Biochemist: The target is CutA, a bacterial divalent-cation tolerance protein: MSKNNQYGIVMTTTDSQDEAARLAQGLVEQKLAACVQILNITSYYAWEGKIENSPEYLMLIKTNQGCYDDVEQFLTQHHSYDVPEIVQAPIQRGLPAYLQWIDENTR

The starting binder is an antibody Fv: VH: QVQLQQSGAELSKPGASVKMSCKASGYKDRLPMIHWIKQRPGQGLEWIGYIIIEIGVTEYNQNFKDKATLTADKSSSTAYMELSSLTSEDSAVYYCARRKYAFAYWGQGTTLTVSS VL: DIQLTQSPSSLAVSAGDNVTMSCKSSQSLQYSYSDEDLLAWYQQKPGQSPKLLIYWGSTRYSGVPDRFTGSGSGTDFTLTISRVQVEDLAIYYCHQYSSGHTFGGGTKLEIK

Predicted structure:
């Protein structure tokens, strides 16, 4: 694969279904993502010396590498969390037509 | 319910330092930020900076970098602001605030009077 | 670096009037990837902490009466209070959170 055709999945979480929908709609409308998938999850984490858990929504944001900084900025400006989870996993390989579709729907 | 309880009024002399507190409760974020805002009598609002209680990371308004020091005690969910080298211009009400999009939650304010 | 200019600095109206007040930003508060402007409005009654009224330029915060309306975009923003009530006596501040945090100088509303 050419290094110019790099893709990733940006992941973030929120405890609000309405927020997840708003963020997803905004990302797609602004062509910062080709697709956003929203999953119900339970998050486990350490908090004040104990293991806590809470229900959240995980967002899988399919985009090209060139959009990462803009996706991060969009999320930090519109997310209700002060320090939201925002991480990217690279897509090493994908179906070529699907990857081309990402290019056509992102900036 | 998010609540922010600030420490009581302070009376100080020019040149001294003062440390005030903001105890946060009722929040669900794993990494909450506490913001500090200054309001001088009859004047508007000025953002000082924030601290992330759990990890101690701070950001300051450039105008306050040599004036304010933000610290936190994560075990008590308490943020602290120390003001140094006090002058009459530091006489103000100081608020702590928490963001939900914008500043949705405010403490009751701590009044600092610096008298000569 | 973003400055906010509020006008007028004060106004007095009768209960039941509609009022408007302005907040002008030195730079656009609309981020290039969003229709939402990163501008908020607060009400501060005498002796009280500020209270959030509007965020994202026009979105009313929970519990705020619908007679408070935020409008405008980019650099020009307006807060409108319909059917002003005696308890609306306050100073109103705009706030940008696009780059750092800046507050306007405030508009004092008095009821005749």
């Amino acid at each position: 694969m050419s290094k110019n055709n790099q893709y990733g999945i940006v992941m973030t979480t929120t405890d609000s279904q309405d927020e997840a929908a708003r963020l997803a709609q905004g990302l797609v409308e602004q062509k910062l993502a080709a697709c956003v998938q929203i999953l119900n999850i339970t998050s486990y984490y350490a908090w004040e010396g104990k293991i806590e858990n809470s229900p959240e929504y995980l967002m899988l944001i399919k985009t090209n590498q060139g959009c990462y900084d803009d996706v991060e900025q969009f999320l930090t400006q519109h997310h209700s969390y002060d320090v939201p989870e925002i991480v990217q996993a690279p897509i090493q390989r994908g179906l070529p037509a699907y990857l081309q579709w990402i290019d056509e729907n992102t900036r | 319910q998010v609540q922010l309880q600030q420490s009581g009024a302070e009376l100080s002399k020019p040149g001294a330092s003062v440390k005030m507190s903001c105890k946060a409760s009722g929040y669900k974020d794993r990494l909450p930020m506490i913001h500090w805002i200054k309001q001088r009598p009859g004047q508007g609002l000025e953002w000082i900076g924030y601290i992330i209680i759990e990890i101690g990371v701070t950001e300051y308004n450039q105008n306050f970098k040599d004036k304010a020091t933000l610290t936190a005690d994560k075990s008590s969910s308490t943020a602290y602001m120390e003001l140094s080298s006090l002058t009459s211009e530091d006489s103000a009400v100081y608020y702590c605030a928490r963001r939900k999009y914008a500043f949705a939650y405010w403490g009751q304010g701590t009044t600092l009077t610096v008298s000569s | 670096d973003i400055q906010l200019t509020q006008s007028p600095s004060s106004l007095a109206v009768s209960a039941g009037d509609n009022v408007t007040m302005s907040c002008k930003s030195s730079q656009s508060l609309q981020y290039s990837y969003s229709d939402e402007d990163l501008l908020a409005w607060y009400q501060q009654k005498p002796g009280q902490s500020p209270k959030l009224l509007i965020y994202w330029g026009s979105t009313r915060y929970s519990g705020v009466p619908d007679r408070f309306t935020g409008s405008g975009s980019g650099t020009d923003f307006t807060l409108t209070i319909s059917r002003v009530q005696v308890e609306d006596l306050a100073i109103y501040y705009c706030h940008q959170y696009s780059s750092g945090h800046t507050f306007g100088g405030g508009t004092k509303l008095e009821i005749k």

How does it sit?

Structural biologist: All structures and binding effects here are computed from a model's assessment of the interface, not measured. Numbering runs sequentially along each chain; H: and L: mark the heavy and light chains, and target residues have no prefix.

The heavy loops cover His79 through Val83 and reach Tyr45, Trp47 and Glu56, with H:Arg98 and H:Arg99 both forming salt bridges to Asp82. The first light loop, CDR-L1, lies along the helix bearing Asp70, Gln73 and Gln77.

Biochemist: What about phenylalanine in place of L:Tyr31, together with asparagine in place of L:Leu38?

Structural biologist: In CDR-L1, the tyrosine hydrogen-bonds to Gln73 and rests against Gln77, which the leucine only grazes. This candidate is predicted to bind much more tightly and becomes the working design. L:Phe31 adds contacts with Phe74 and His78, and L:Asn38 hydrogen-bonds to Gln77. Aromatic packing and a polar partner could both help, but their shares cannot be separated.

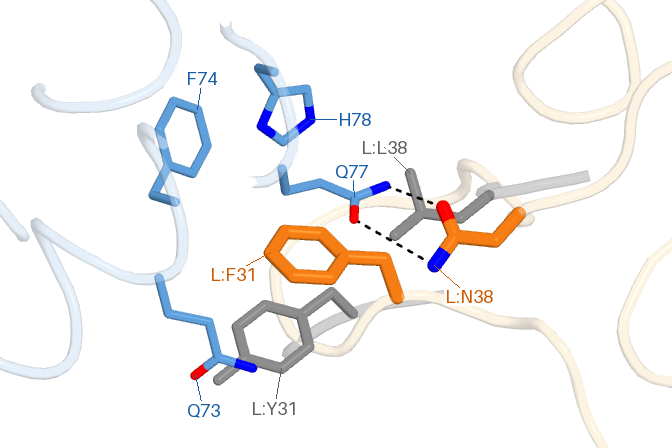
Phenylalanine in place of L:Tyr31 and asparagine in place of L:Leu38 near Gln73, Phe74, Gln77 and His78, with old side chains gray, new ones orange and target residues blue. Each close-up shows one of several predicted models, with close polar atoms joined by dashes; only those that persist from model to model count as bonds in the text.

Biochemist: And isoleucine in place of H:Lys28?

Structural biologist: That CDR-H1 lysine lies against Asp15. Predicted binding is about the same, so lysine stays. Isoleucine also touches Asp15, suggesting that this contact does not require a charge.

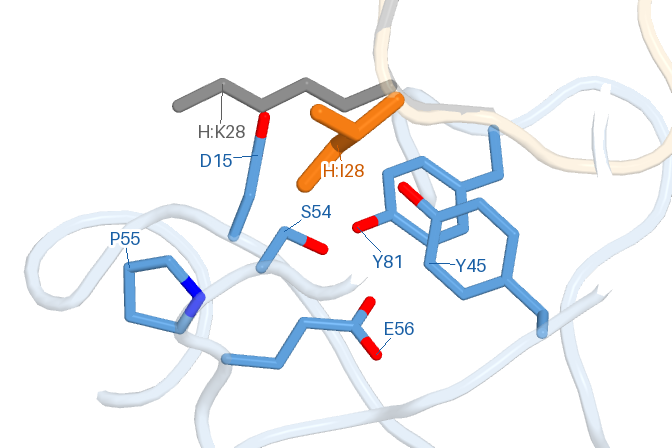
Isoleucine in place of H:Lys28, with Asp15, Tyr45 and Glu56.

Biochemist: What does tryptophan in place of H:Glu54 do?

Structural biologist: The glutamate, in CDR-H2, leans on Trp47. The calculation has no real preference, and the working design stands. Tryptophan merely brushes Glu48 instead of stacking on Trp47, so its large ring apparently adds little.

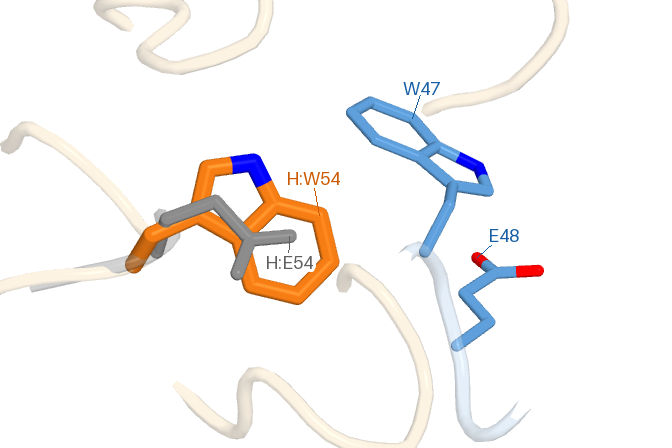
Tryptophan in place of H:Glu54, near Trp47 and Glu48.

Biochemist: How about leucine in place of H:Arg99?

Structural biologist: This CDR-H3 arginine pairs with Asp82 and hydrogen-bonds to the backbone of His79, Ser80 and Tyr81. The candidate is expected to be a far weaker binder and is dropped. Leucine scarcely reaches Ser80 and Asp82, and CDR-H1 contacts with Trp47 and Asp15 disappear. A hydrocarbon side chain cannot donate hydrogen bonds, which probably makes it a poor match here.

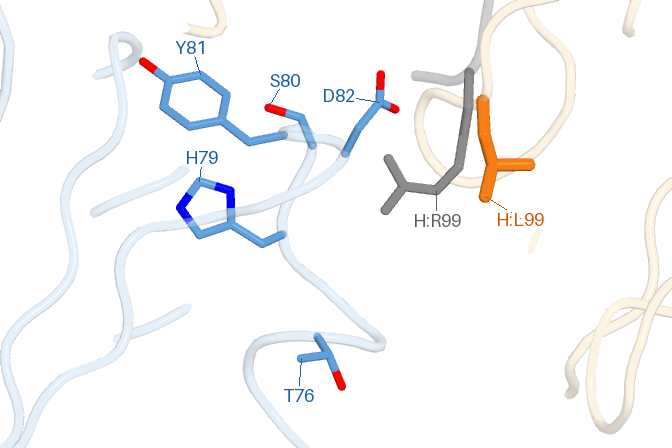
Leucine in place of H:Arg99, beside His79 through Asp82.

Biochemist: And serine in place of H:Tyr101?

Structural biologist: Also in CDR-H3, the tyrosine covers His78, His79 and Ser80 and hydrogen-bonds to Glu19 and Arg22. The calculation strongly disfavors serine, so tyrosine remains. The resulting pose is too uncertain to describe contacts, though lost bulk is a plausible cause.

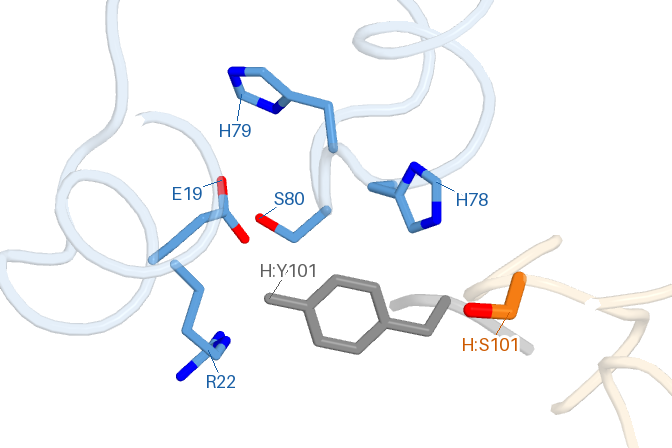
Serine in place of H:Tyr101, with Glu19, Arg22 and His78 through Ser80.

Biochemist: What happens with lysine in place of H:Arg98?

Structural biologist: The arginine forms a salt bridge from CDR-H3 to Asp82. With lysine, the design is predicted to bind more tightly, and the mutation is carried forward. The bridge persists, so the contacts do not explain the gain.

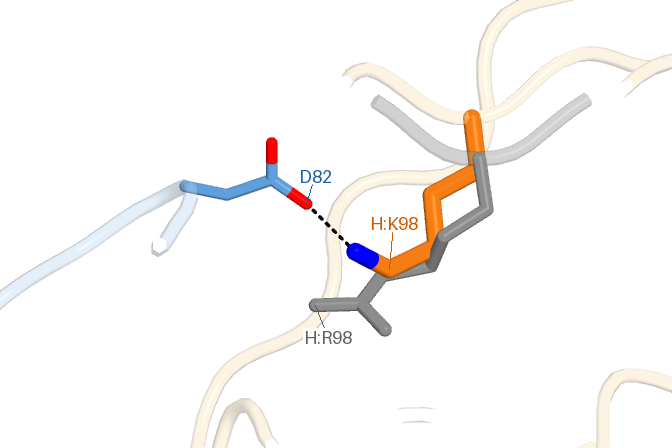
Lysine in place of H:Arg98, beside Asp82.

Biochemist: And lysine in place of L:Ser99?

Structural biologist: That CDR-L3 serine has no consistent contact with CutA. Expected binding hardly changes, and serine stays. Lysine finds no partner either, presumably because the position is too distant.

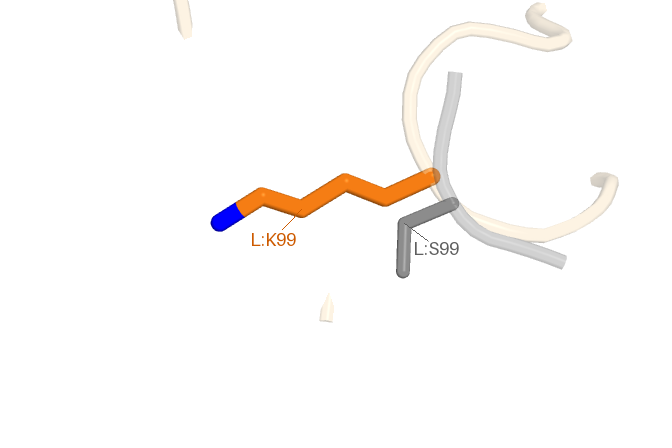
Lysine in place of L:Ser99, with no target residue close enough to draw.

Biochemist: What about leucine in place of H:Tyr101?

Structural biologist: The tyrosine still spans His78 through Ser80 and bonds to Glu19 and Arg22. The calculation rates the two about equally, leaving the working design unchanged. Leucine retains only the His78 contact. Given the serine result, hydrophobic bulk seems to matter more here than the hydrogen bonds.

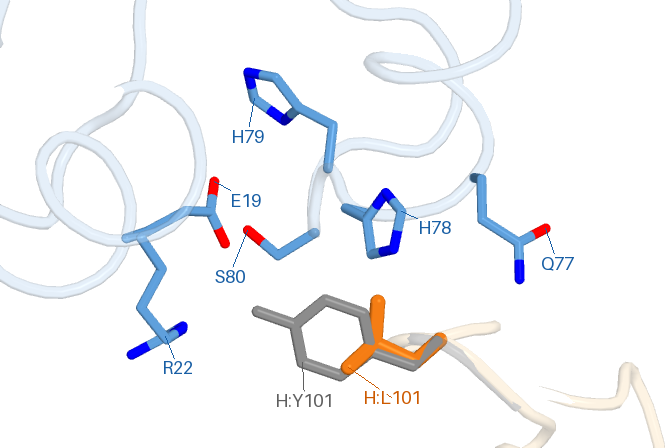
Leucine in place of H:Tyr101, near Glu19, Arg22 and His78.

Biochemist: Suppose we have lysine in place of H:Arg30 and aspartate in place of H:Leu31?

Structural biologist: In CDR-H1, the arginine lies on Tyr45 and pairs with Glu56, while the leucine meets Val83. This candidate is predicted to bind more weakly and is set aside. Both new residues keep those contacts. A carboxylate against nonpolar Val83 could be costly, but neither mutation is examined alone.

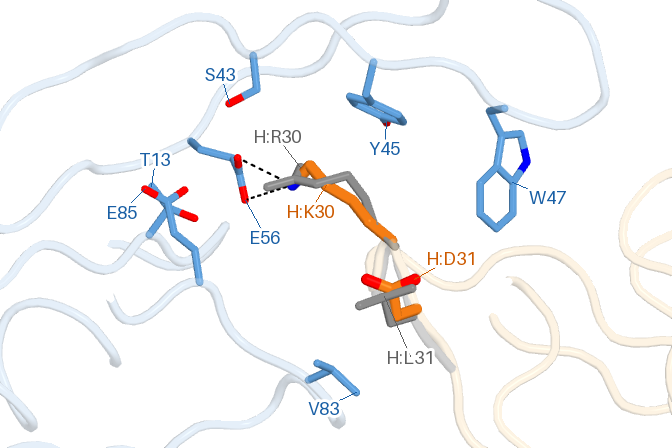
Lysine in place of H:Arg30 and aspartate in place of H:Leu31, with Tyr45, Glu56 and Val83.

Biochemist: And lysine in place of H:Arg99, with phenylalanine in place of L:Tyr33?

Structural biologist: The arginine holds Asp82 and the backbone of His79 and Tyr81. The CDR-L1 tyrosine hydrogen-bonds to Asp70, touches Gln73 and Arg107, and bonds through its backbone to Gln30. Predicted binding is essentially level, so neither mutation is kept. Lysine makes only glancing contacts, while phenylalanine loses the Asp70 hydrogen bond but reaches Leu32 and Phe74. A loss at one site may offset a gain at the other.

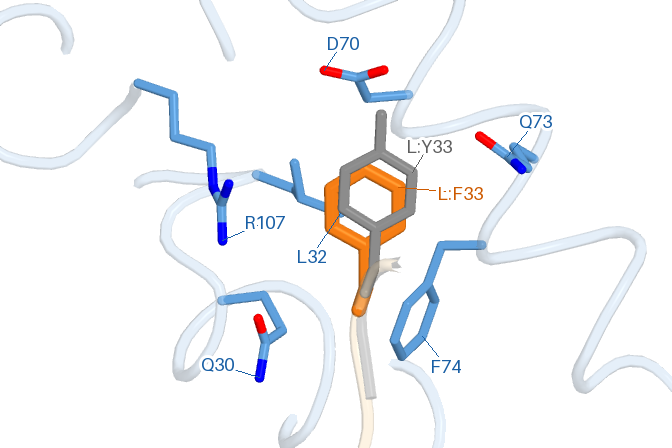
Phenylalanine in place of L:Tyr33, among Gln30, Leu32, Asp70 and Phe74.

Biochemist: What about valine in place of L:Tyr33?

Structural biologist: The tyrosine again contacts Gln30, Asp70, Gln73 and Arg107. Valine is favored by the calculation and joins the working design. It nestles against Leu32, Asp70, Gln73 and Phe74, with a backbone hydrogen bond to Arg107. L:Ser32 gains a bond to Gln73 and L:Ser34 meets Gln30, so the smaller residue may let the loop settle closer. Meanwhile, H:Arg99 loses its Asp82 salt bridge and gains a bond to the Gln77 backbone.

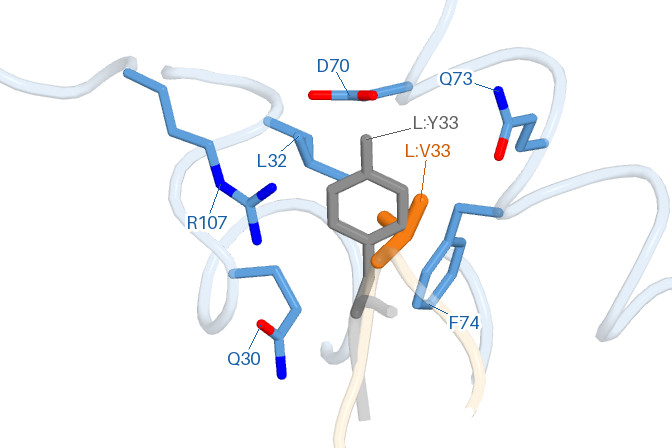
Valine in place of L:Tyr33, among Leu32, Asp70, Phe74 and Arg107.

Biochemist: How does tyrosine in place of L:Asn38 fare?

Structural biologist: The asparagine hydrogen-bonds to Gln77. The candidate is expected to be a weaker binder, so asparagine stays. Tyrosine touches Gln77 without that bond, and L:Val33 loses its bond to Arg107. A compact polar side chain seems to fit better.

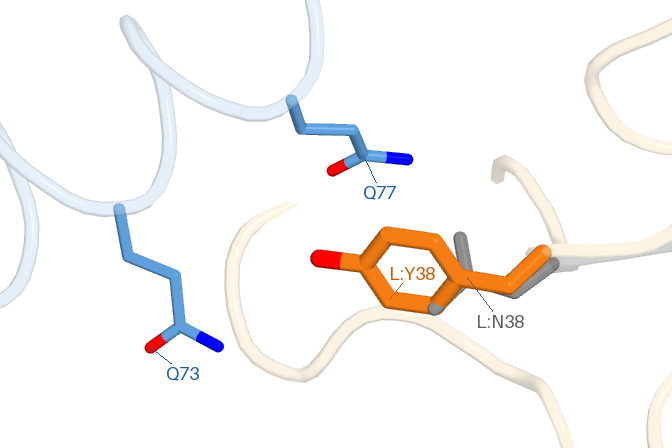
Tyrosine in place of L:Asn38, near Gln73 and Gln77.

Biochemist: And glycine in place of H:Tyr27, plus threonine in place of H:Tyr101?

Structural biologist: H:Tyr27, in CDR-H1, rests on Trp47, while H:Tyr101 engages Glu19, Arg22 and His78 through Ser80. The pair is disfavored by the calculation and discarded. Neither replacement keeps a stable contact. Losing two rings probably costs packing, though the blame cannot be divided.

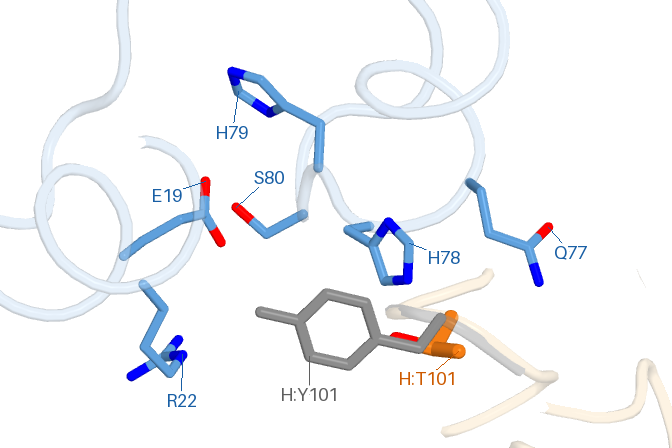
Threonine in place of H:Tyr101, with Glu19, Arg22 and His78 through Ser80.

Biochemist: What about isoleucine in place of both H:Asp29 and L:Ser34?

Structural biologist: The CDR-H1 aspartate touches Tyr81 and hydrogen-bonds to the backbone of Asp82, despite their like charges. The CDR-L1 serine sits against Gln30 and Phe74. This candidate is predicted to bind much more weakly and goes no further. H:Ile29 only skims Trp47 and Asp82, and L:Ile34 skims Gly26 and Glu29. Branched hydrophobes may displace these loops, but either mutation could dominate.

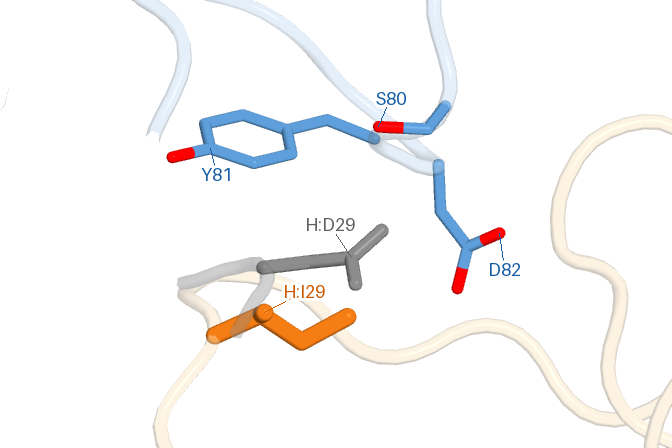
Isoleucine in place of H:Asp29, beside Ser80, Tyr81 and Asp82.

Biochemist: And serine in place of H:Met33?

Structural biologist: This CDR-H1 methionine lies against Asp82 and bonds to it through its own backbone. A weaker binder is expected, so methionine is retained. Serine preserves both contacts, but H:Arg99 loses its bonds to the Thr76 and Gln77 backbone while regaining the Asp82 bridge. Methionine may help position CDR-H3.

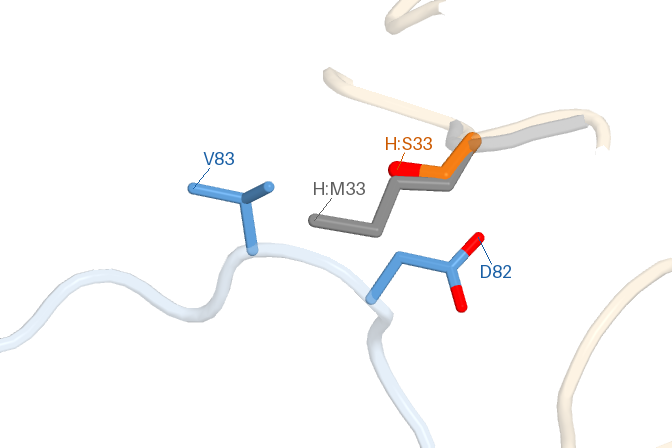
Serine in place of H:Met33, near Asp82 and Val83.

Biochemist: What does isoleucine in place of L:Glu36 do?

Structural biologist: The glutamate hydrogen-bonds from CDR-L1 to Gln77 and His78. The calculation disfavors the mutation, and it is not adopted. Isoleucine still touches His78, but its side chain cannot form those bonds, which likely accounts for the loss.

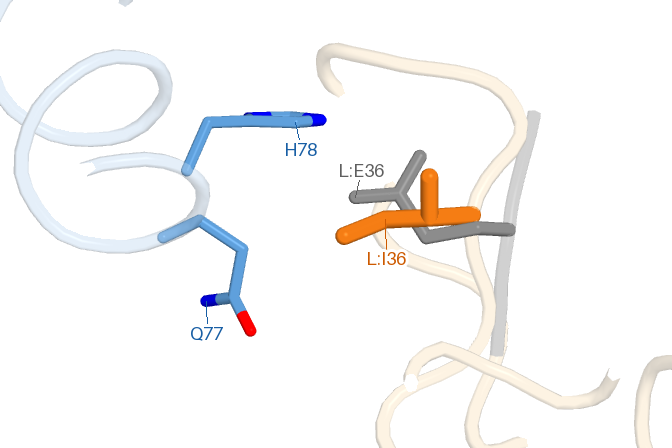
Isoleucine in place of L:Glu36, beside Gln77 and His78.

Biochemist: Which design comes out best overall?

Structural biologist: The one carrying L:Phe31, L:Val33, L:Asn38 and H:Lys98: VH: QVQLQQSGAELSKPGASVKMSCKASGYKDRLPMIHWIKQRPGQGLEWIGYIIIEIGVTEYNQNFKDKATLTADKSSSTAYMELSSLTSEDSAVYYCAKRKYAFAYWGQGTTLTVSS VL: DIQLTQSPSSLAVSAGDNVTMSCKSSQSLQFSVSDEDNLAWYQQKPGQSPKLLIYWGSTRYSGVPDRFTGSGSGTDFTLTISRVQVEDLAIYYCHQYSSGHTFGGGTKLEIK

It is predicted to bind much more tightly than the start, with a confidently modelled interface.

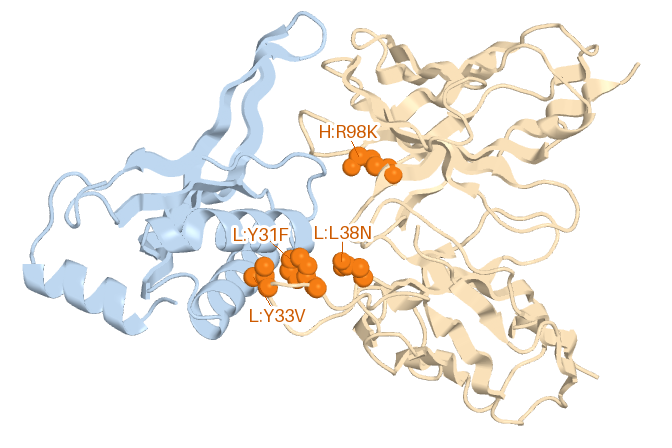
The final complex, with CutA pale blue, the binder pale orange and side chains that differ from the start as orange spheres.

Biochemist: So what does CutA want from a binder?

Structural biologist: Along the helix from Asp70 to His78, the predictions favor nonpolar packing beside polar partners: compact valine at L:33, hydrogen-bonding residues at L:36 and L:38, and phenylalanine at L:31, at least alongside L:Asn38. Around His79 through Val83, they favor lysine at H:98, a long, positive hydrogen-bond donor at H:99, methionine over serine at H:33, and a bulky residue at H:101.

They disfavor hydrophobes at H:99 and L:36, tyrosine at L:38, and a small polar residue at H:101. Paired mutations suggest, less firmly, preserving H:Tyr27, H:Asp29, H:Arg30, H:Leu31 and L:Ser34. An extra salt bridge is no guarantee of tighter predicted binding, since several disfavored candidates restore the one between H:Arg99 and Asp82.